A binder at this site faced a mixed chemical problem. The target, a 5'-nucleotidase C-terminal domain-containing protein from Pseudomonadota, presented aromatic and aliphatic side chains close beside carboxylates and amides. Covering nonpolar surface is generally favorable, but a polar group stripped of its water needs a new hydrogen-bond partner. All structures and binding effects described here came from a predictive model, and none from an experiment.

Target sequence: MSEVIGQSESLLYRRGNFNGTWDDLICQALIEEREADISMSPGVRWGPSILPGQDITREDIWNVTSMSYGKVYRTEMTGEFIHIILEDVADNLFNPDPYYQQGGDMVRIGGMGYRIDINKPQGERITELTLLKTGEKIDPSKTYVVAGWASVNEGTEGPQVWDLVENYIRRNGIVKVNPNNSVQVIGA

Starting minibinder, 63 residues: SSFFLANLTKDEILFLFDFLMSQKLLPSRDFLKAVDEYGKKGNEEFVREVYKKYDEFRDELRQ

Computed backbone of the complex, before any changes:
């Protein structure tokens, strides 16, 4: 667990409501290692921060991926279904009725951007969904390859996310993840 | 907003439900409405299974 597997040139952290550079690293690893268009990662705030120039260890990977279900899924989703996922999570976080508001952070997403207005009604918060690799708007009727992890489905077949992220870091040696501007938040 | 969810497939319903459970979140009212609409298309047994899992998960979260 203490084995050094690479180094970060940039600050890695998980303290944002919508993203963090650790999350962006995991999301990019999912895209590249699973050959996906889009990635999804749970919105959580735990794990060590890694300072610029600091080594990354296997223990660091374990700490940032410490959830009960580590298997990576790879599936096709329509643009409409991707939008539905984002809106449903957002409503659980930003519903103005405190009885229905469940707290937590927004699901992390890679390979795409969107605009979110947290003060809009349910189903109307998220707009301008854009696939980053092409710059094109996400088409509701078109399918996209999505990779993610933490599925509770026992039948999920895929690598463990901590192995996938380790492989990505080892392949790159030194990683650099700039702050993510692909999610535009209004009303926060 | 209920029209946003109206045409979910069986696999999409299952995926979204499992995804929300992975986040420790209950499905939204609009998701449950979409499940009900799916049931009206002759899929009542599947809908009963979804609601059984929903009730079990809700009880686990509320303990």

Each trial was built on the best design so far, called the reference, and compared with it. The starting design could not be placed reliably on the target, so its residues had no assignable contacts.

Trial 1 made Ser28Ala, removing a hydroxyl from the binder loop between the first two helices. Predicted binding was about unchanged, the placement stayed uncertain, and the mutation was not kept.

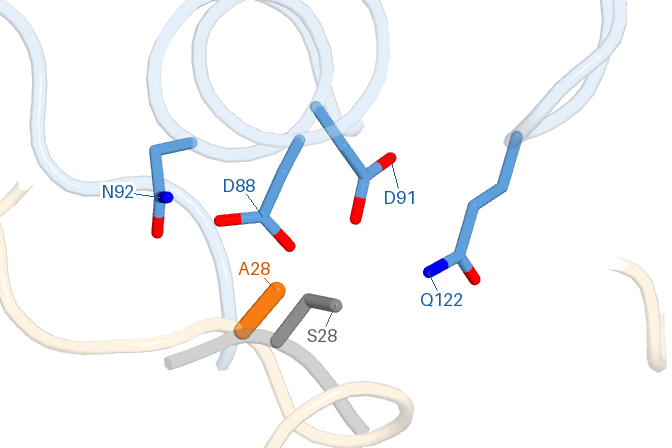
Ser28Ala with target Asp88, Asp91, Asn92 and Gln122, showing the old side chain in gray, the new one in orange and target residues in blue. Here and below, any dashes link polar atoms that lie close in one sampled model; the discussion ignores those that don't recur across predictions.

Trial 2 tested Glu12Tyr, exchanging an acid early in the binder's first helix for an aromatic ring. It was predicted to weaken binding and was dropped. No dependable contacts were available to explain why.

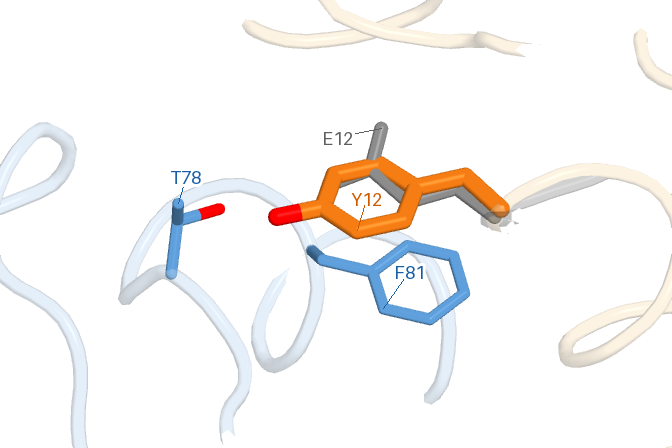
Glu12Tyr with target Thr78 and Phe81.

Trial 3 combined Phe4Ile in the binder's N-terminal loop with Glu12Leu and Leu20Ala in its first helix. The set was inferior by the score. It removed a ring, a charge and some aliphatic bulk at once, so the cause could not be isolated.

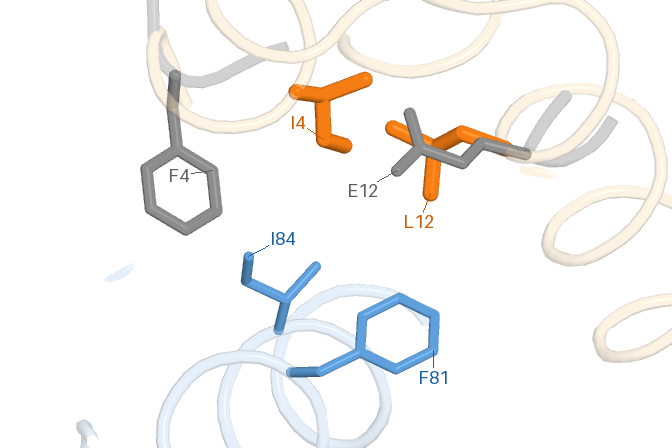
Phe4Ile and Glu12Leu with target Phe81 and Ile84, the old binder overlaid on the new pose.

In trial 4, Gln23Ser shortened a polar side chain late in the first helix. The expected effect was neutral, and the reference kept its glutamine.

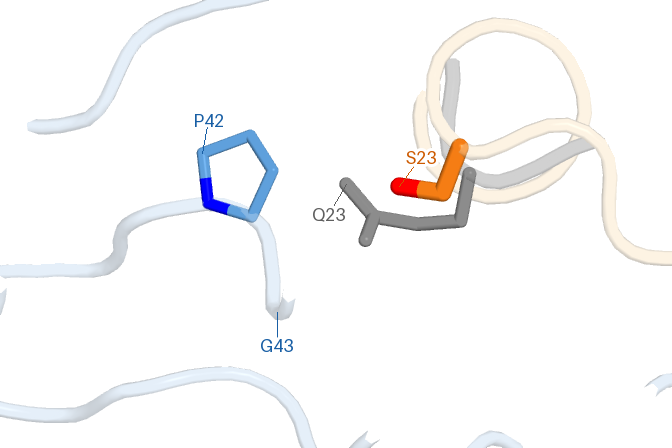
Gln23Ser with target Pro42 and Gly43.

Trial 5 put an imidazole at the binder's N-terminus through Ser1His. It brought neither a predicted gain nor a loss and was set aside.

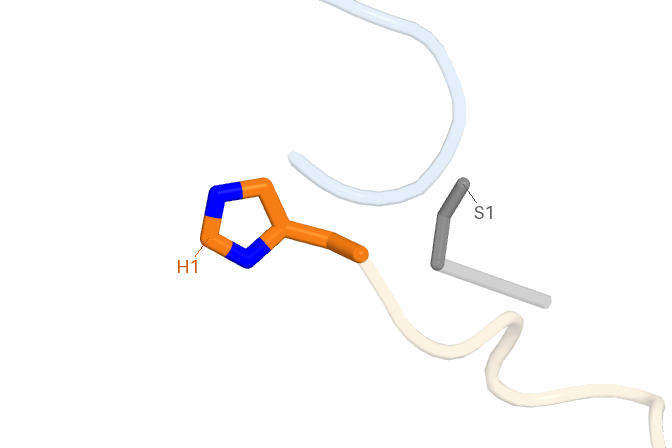
Ser1His, with the old binder overlaid on the new pose and no target residue near enough to draw.

Trial 6 introduced Phe4Tyr, Gln23Trp and Ser28His, placing aromatic side chains in two loops and the first helix. The design came out about level with the reference. The added bulk did not settle it on the target, and nothing was carried forward.

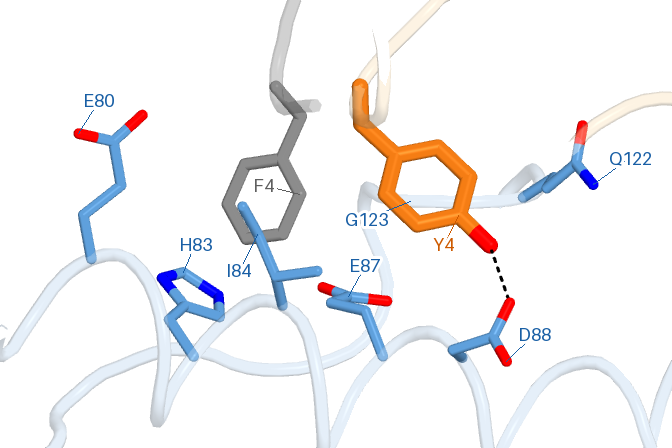
Phe4Tyr with target His83, Ile84, Glu87, Gln122 and nearby residues.

Leu8Phe, in trial 7, enlarged a hydrophobic residue in the N-terminal loop. Expected affinity stayed much the same, and leucine remained.

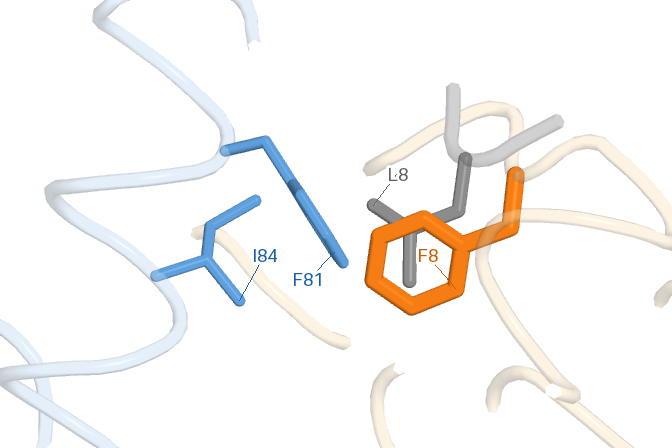
Leu8Phe with target Phe81 and Ile84.

Trial 8 joined Phe4Val and Leu8Ile in that loop to Glu12Asp in the first helix. Together they were expected neither to help nor to hurt, and the reference stood. Unlike the earlier replacements at binder position 12, aspartate preserved the negative charge, which may have made it tolerable.

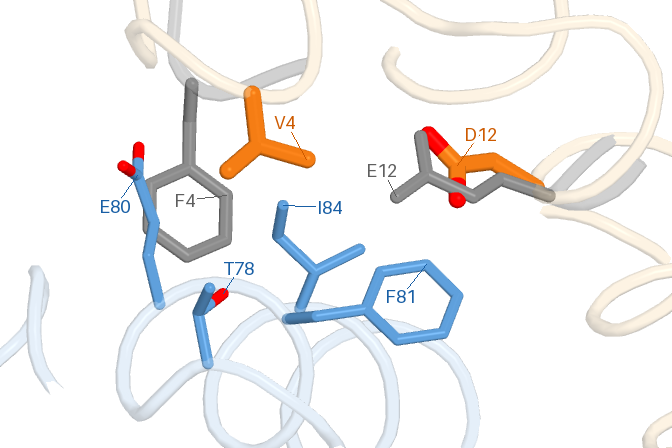
Phe4Val and Glu12Asp with target Thr78, Glu80, Phe81 and Ile84, the old binder overlaid on the new pose.

Trial 9 made Leu5Phe in the N-terminal loop, Phe19Asp in the first helix and Asp30Pro in the second. The result was a predicted loss. Trading a ring for a charge or constraining the backbone with proline could have been responsible, but neither was tested alone.

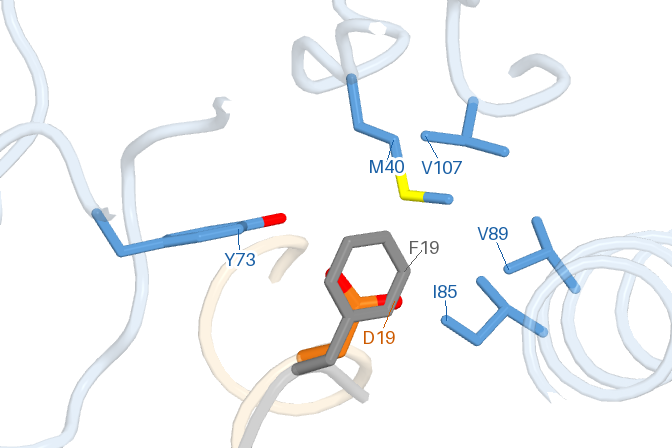
Phe19Asp with target Met40, Tyr73, Ile85, Val89 and Val107.

In trial 10, Glu12Ala cut the glutamate back to a methyl group. This was expected to reduce affinity. Since both a large and a small uncharged replacement had fared poorly alone, the acid itself seemed to matter, perhaps because negative charge stabilizes the start of a helix.

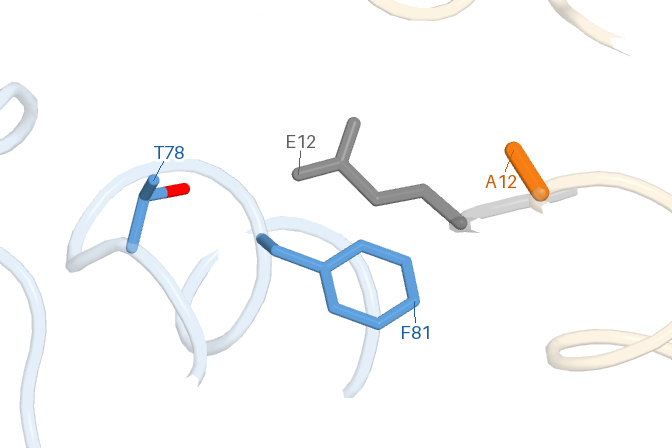
Glu12Ala with target Thr78 and Phe81.

Trial 11 brought together Ser22Tyr in the first helix, Leu25Glu in the following loop and Asp30His in the second helix. The combination was expected to hurt. With the binder's placement still unresolved, no contact could account for it.

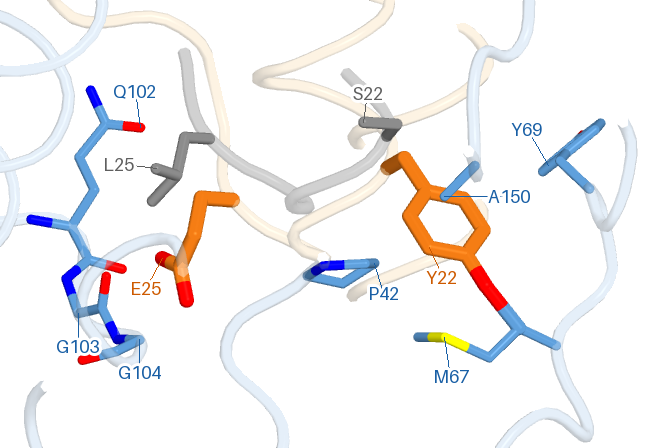
Ser22Tyr and Leu25Glu with target Pro42, Met67, Tyr69, Gln102 and nearby residues.

Trial 12 redistributed the binder's acidic groups through Phe4Asp, Glu12Ser and Asp18Leu. It was inferior to the reference by the score. That fitted a preference for an acid at position 12, although either companion mutation could have contributed.

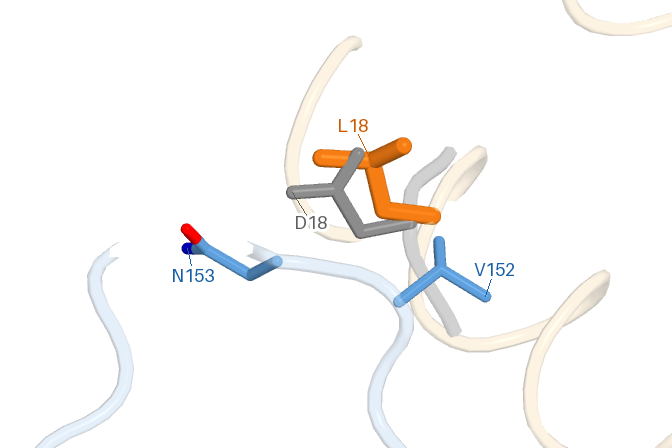
Asp18Leu with target Val152 and Asn153.

Trial 13 tested Phe19Arg alone, replacing a ring in the first helix with a long cation. Binding was predicted to weaken. Charges of both signs at this position had now appeared in poorer designs, suggesting a need for nonpolar character, though no reliable structure supported that inference at this stage.

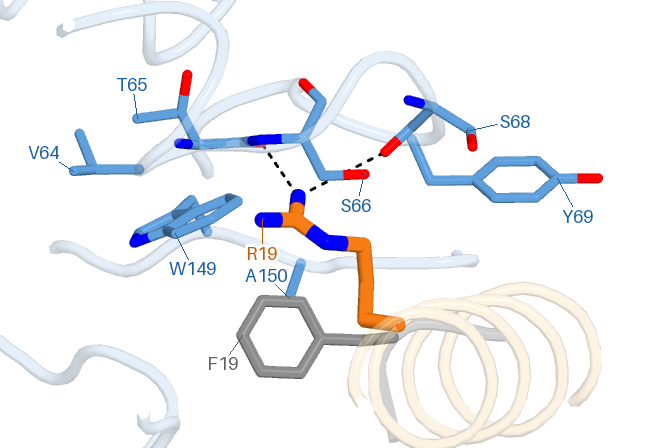
Phe19Arg with target Val64, Tyr69, Trp149, Ala150 and nearby residues, the old binder overlaid on the new pose.

Trial 14 made Arg29Gln in the second helix, where the arginine had no assignable partner. The mutation was predicted to strengthen binding, and this design became the reference. The binder now had a credible placement, with its Gln29 resting against target Tyr100. A shorter, neutral amide may have fitted beside that ring more easily, but the arginine's uncertain position prevented a direct comparison.

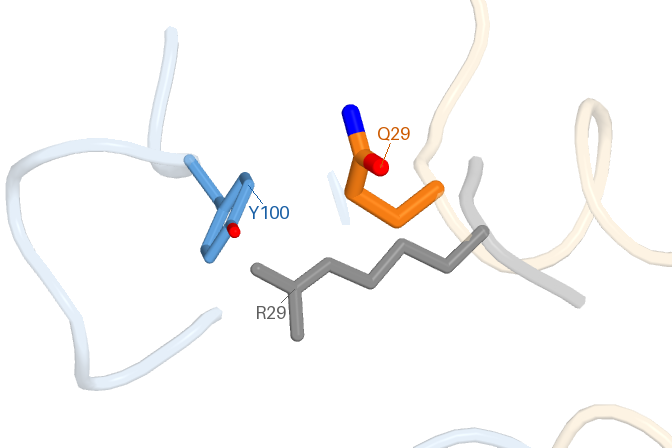
Arg29Gln with target Tyr100.

In trial 15, Leu25Met changed a binder loop residue that lay against target Asn92 and Gln102. The predicted gain was large, and the mutation joined Gln29 in the reference. Met25 kept the contact with Asn92 and reached target Val89 in place of Gln102. Binder Leu20 also met Val89, and binder Ser22 met target Tyr69, while the backbone of binder Leu26 lost a hydrogen bond to Gln102. The flexible, unbranched methionine probably let the loop and helix close around Val89, burying enough nonpolar surface to outweigh the lost bond.

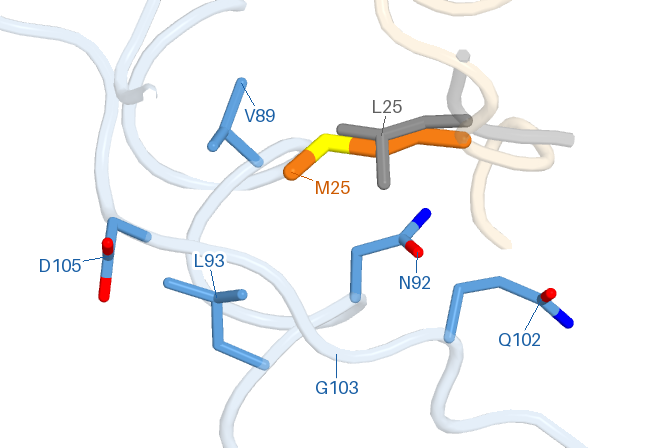
Leu25Met with target Val89, Asn92, Leu93, Gln102 and nearby residues.

Trial 16 combined Asp18Glu, Gln23Met and Asp30Ala. In the reference, binder Asp18 touched target Val152, binder Gln23 only grazed target Pro42, Gly43 and Ala150, and binder Asp30 leaned on target Gln122. The set was expected to enhance affinity, and all three mutations were carried forward.

Glu18 retained Val152 and extended to target Asn153, forming a hydrogen bond. Met23 settled against target Val107, while Ala30 kept only a marginal contact with Gln122. Elsewhere, binder Phe3 gained contacts with target Glu87, Gln122 and Gly123, as binder Phe4 left Gly123 and binder Ser22 left target Tyr69. The longer acid and the new hydrophobic contact were both plausible contributors, but no single mutation could be credited.

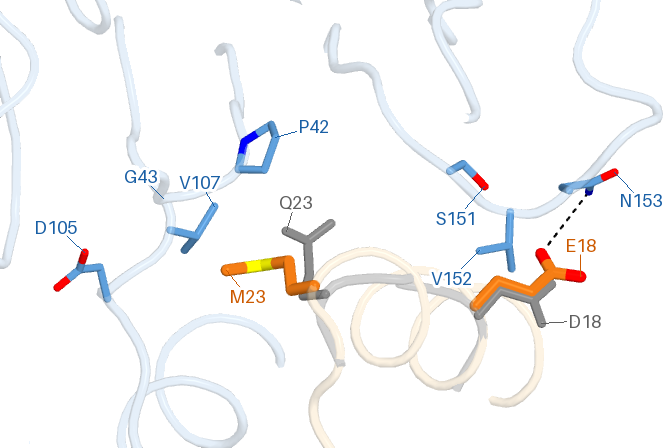
Gln23Met and Asp18Glu with target Pro42, Val107, Val152, Asn153 and nearby residues.

Trial 17 made Leu16Ala, Phe19Ile and Arg62Asp. Binder Leu16 had covered target Phe81 and Ile85, and binder Phe19 sat among target Met40, Ile85, Val89 and Val107. Arg62, in the binder's third helix, donated a hydrogen bond to target Tyr99. The outcome was a large predicted loss, and the reference was retained.

Ala16 reached only Phe81. Ile19 kept Ile85 but otherwise shifted to target Tyr73 and Met77, and Asp62 found no consistent partner. Binder Leu8 moved from Phe81 to target Ile84, binder Glu12 lost Phe81, and binder Phe3 lost Gly123. New contacts from binder Lys24 to target Met67 and from binder Leu26 to target Gln102 evidently did not compensate. Poorer filling of the hydrophobic patch was a likely cause, though it could not be separated from the lost hydrogen bond.

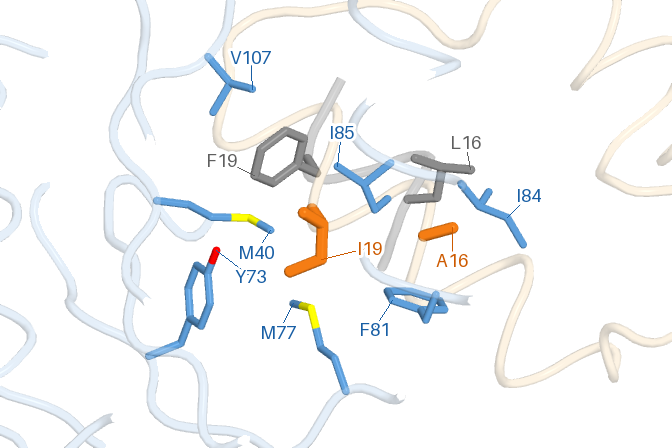
Phe19Ile and Leu16Ala with target Met40, Tyr73, Met77, Phe81, Ile84, Ile85 and Val107.

The best design overall came from trial 16 and carried Asp18Glu, Gln23Met, Leu25Met, Arg29Gln and Asp30Ala. It was far superior to the start by the score, and its interface was predicted with confidence.

Final sequence: SSFFLANLTKDEILFLFEFLMSMKMLPSQAFLKAVDEYGKKGNEEFVREVYKKYDEFRDELRQ

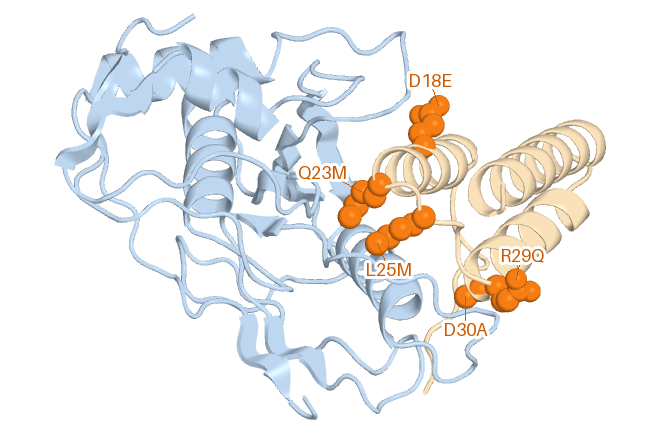
The final complex, with the target in pale blue, the binder in pale orange and side chains that differ from the start as orange spheres.

The predictions favored a binder with a bulky nonpolar face on its first helix. Binder Phe15, Leu16, Phe19, Leu20 and Met23 together covered the target patch around Phe81, Ile85, Val89 and Val107, and binder Phe3, Leu5 and Leu8 added coverage at target Ile84 and Phe81. The clearest single-mutation evidence supported a flexible methionine at binder position 25, against target Val89 and Asn92, and a neutral glutamine at position 29, against target Tyr100.

Around that core, the favored design supplied hydrogen-bond partners. Binder Glu18 paired with target Asn153, Ser22 with the backbone of target Ala150, and the Leu26 backbone with target Asn92 and, in the final model, Gln102. Binder Arg62 bonded to target Tyr99. Binder Ser1 and Ser28 also formed hydrogen bonds, and their apparent tolerance of mutation was seen only before the binder had a reliable placement. The predictions argued against removing the acid at binder position 12, a preference its contact with target Phe81 did not explain. They also disfavored a charge at binder position 19, and shrinking positions 16 and 19 while reversing the charge at 62.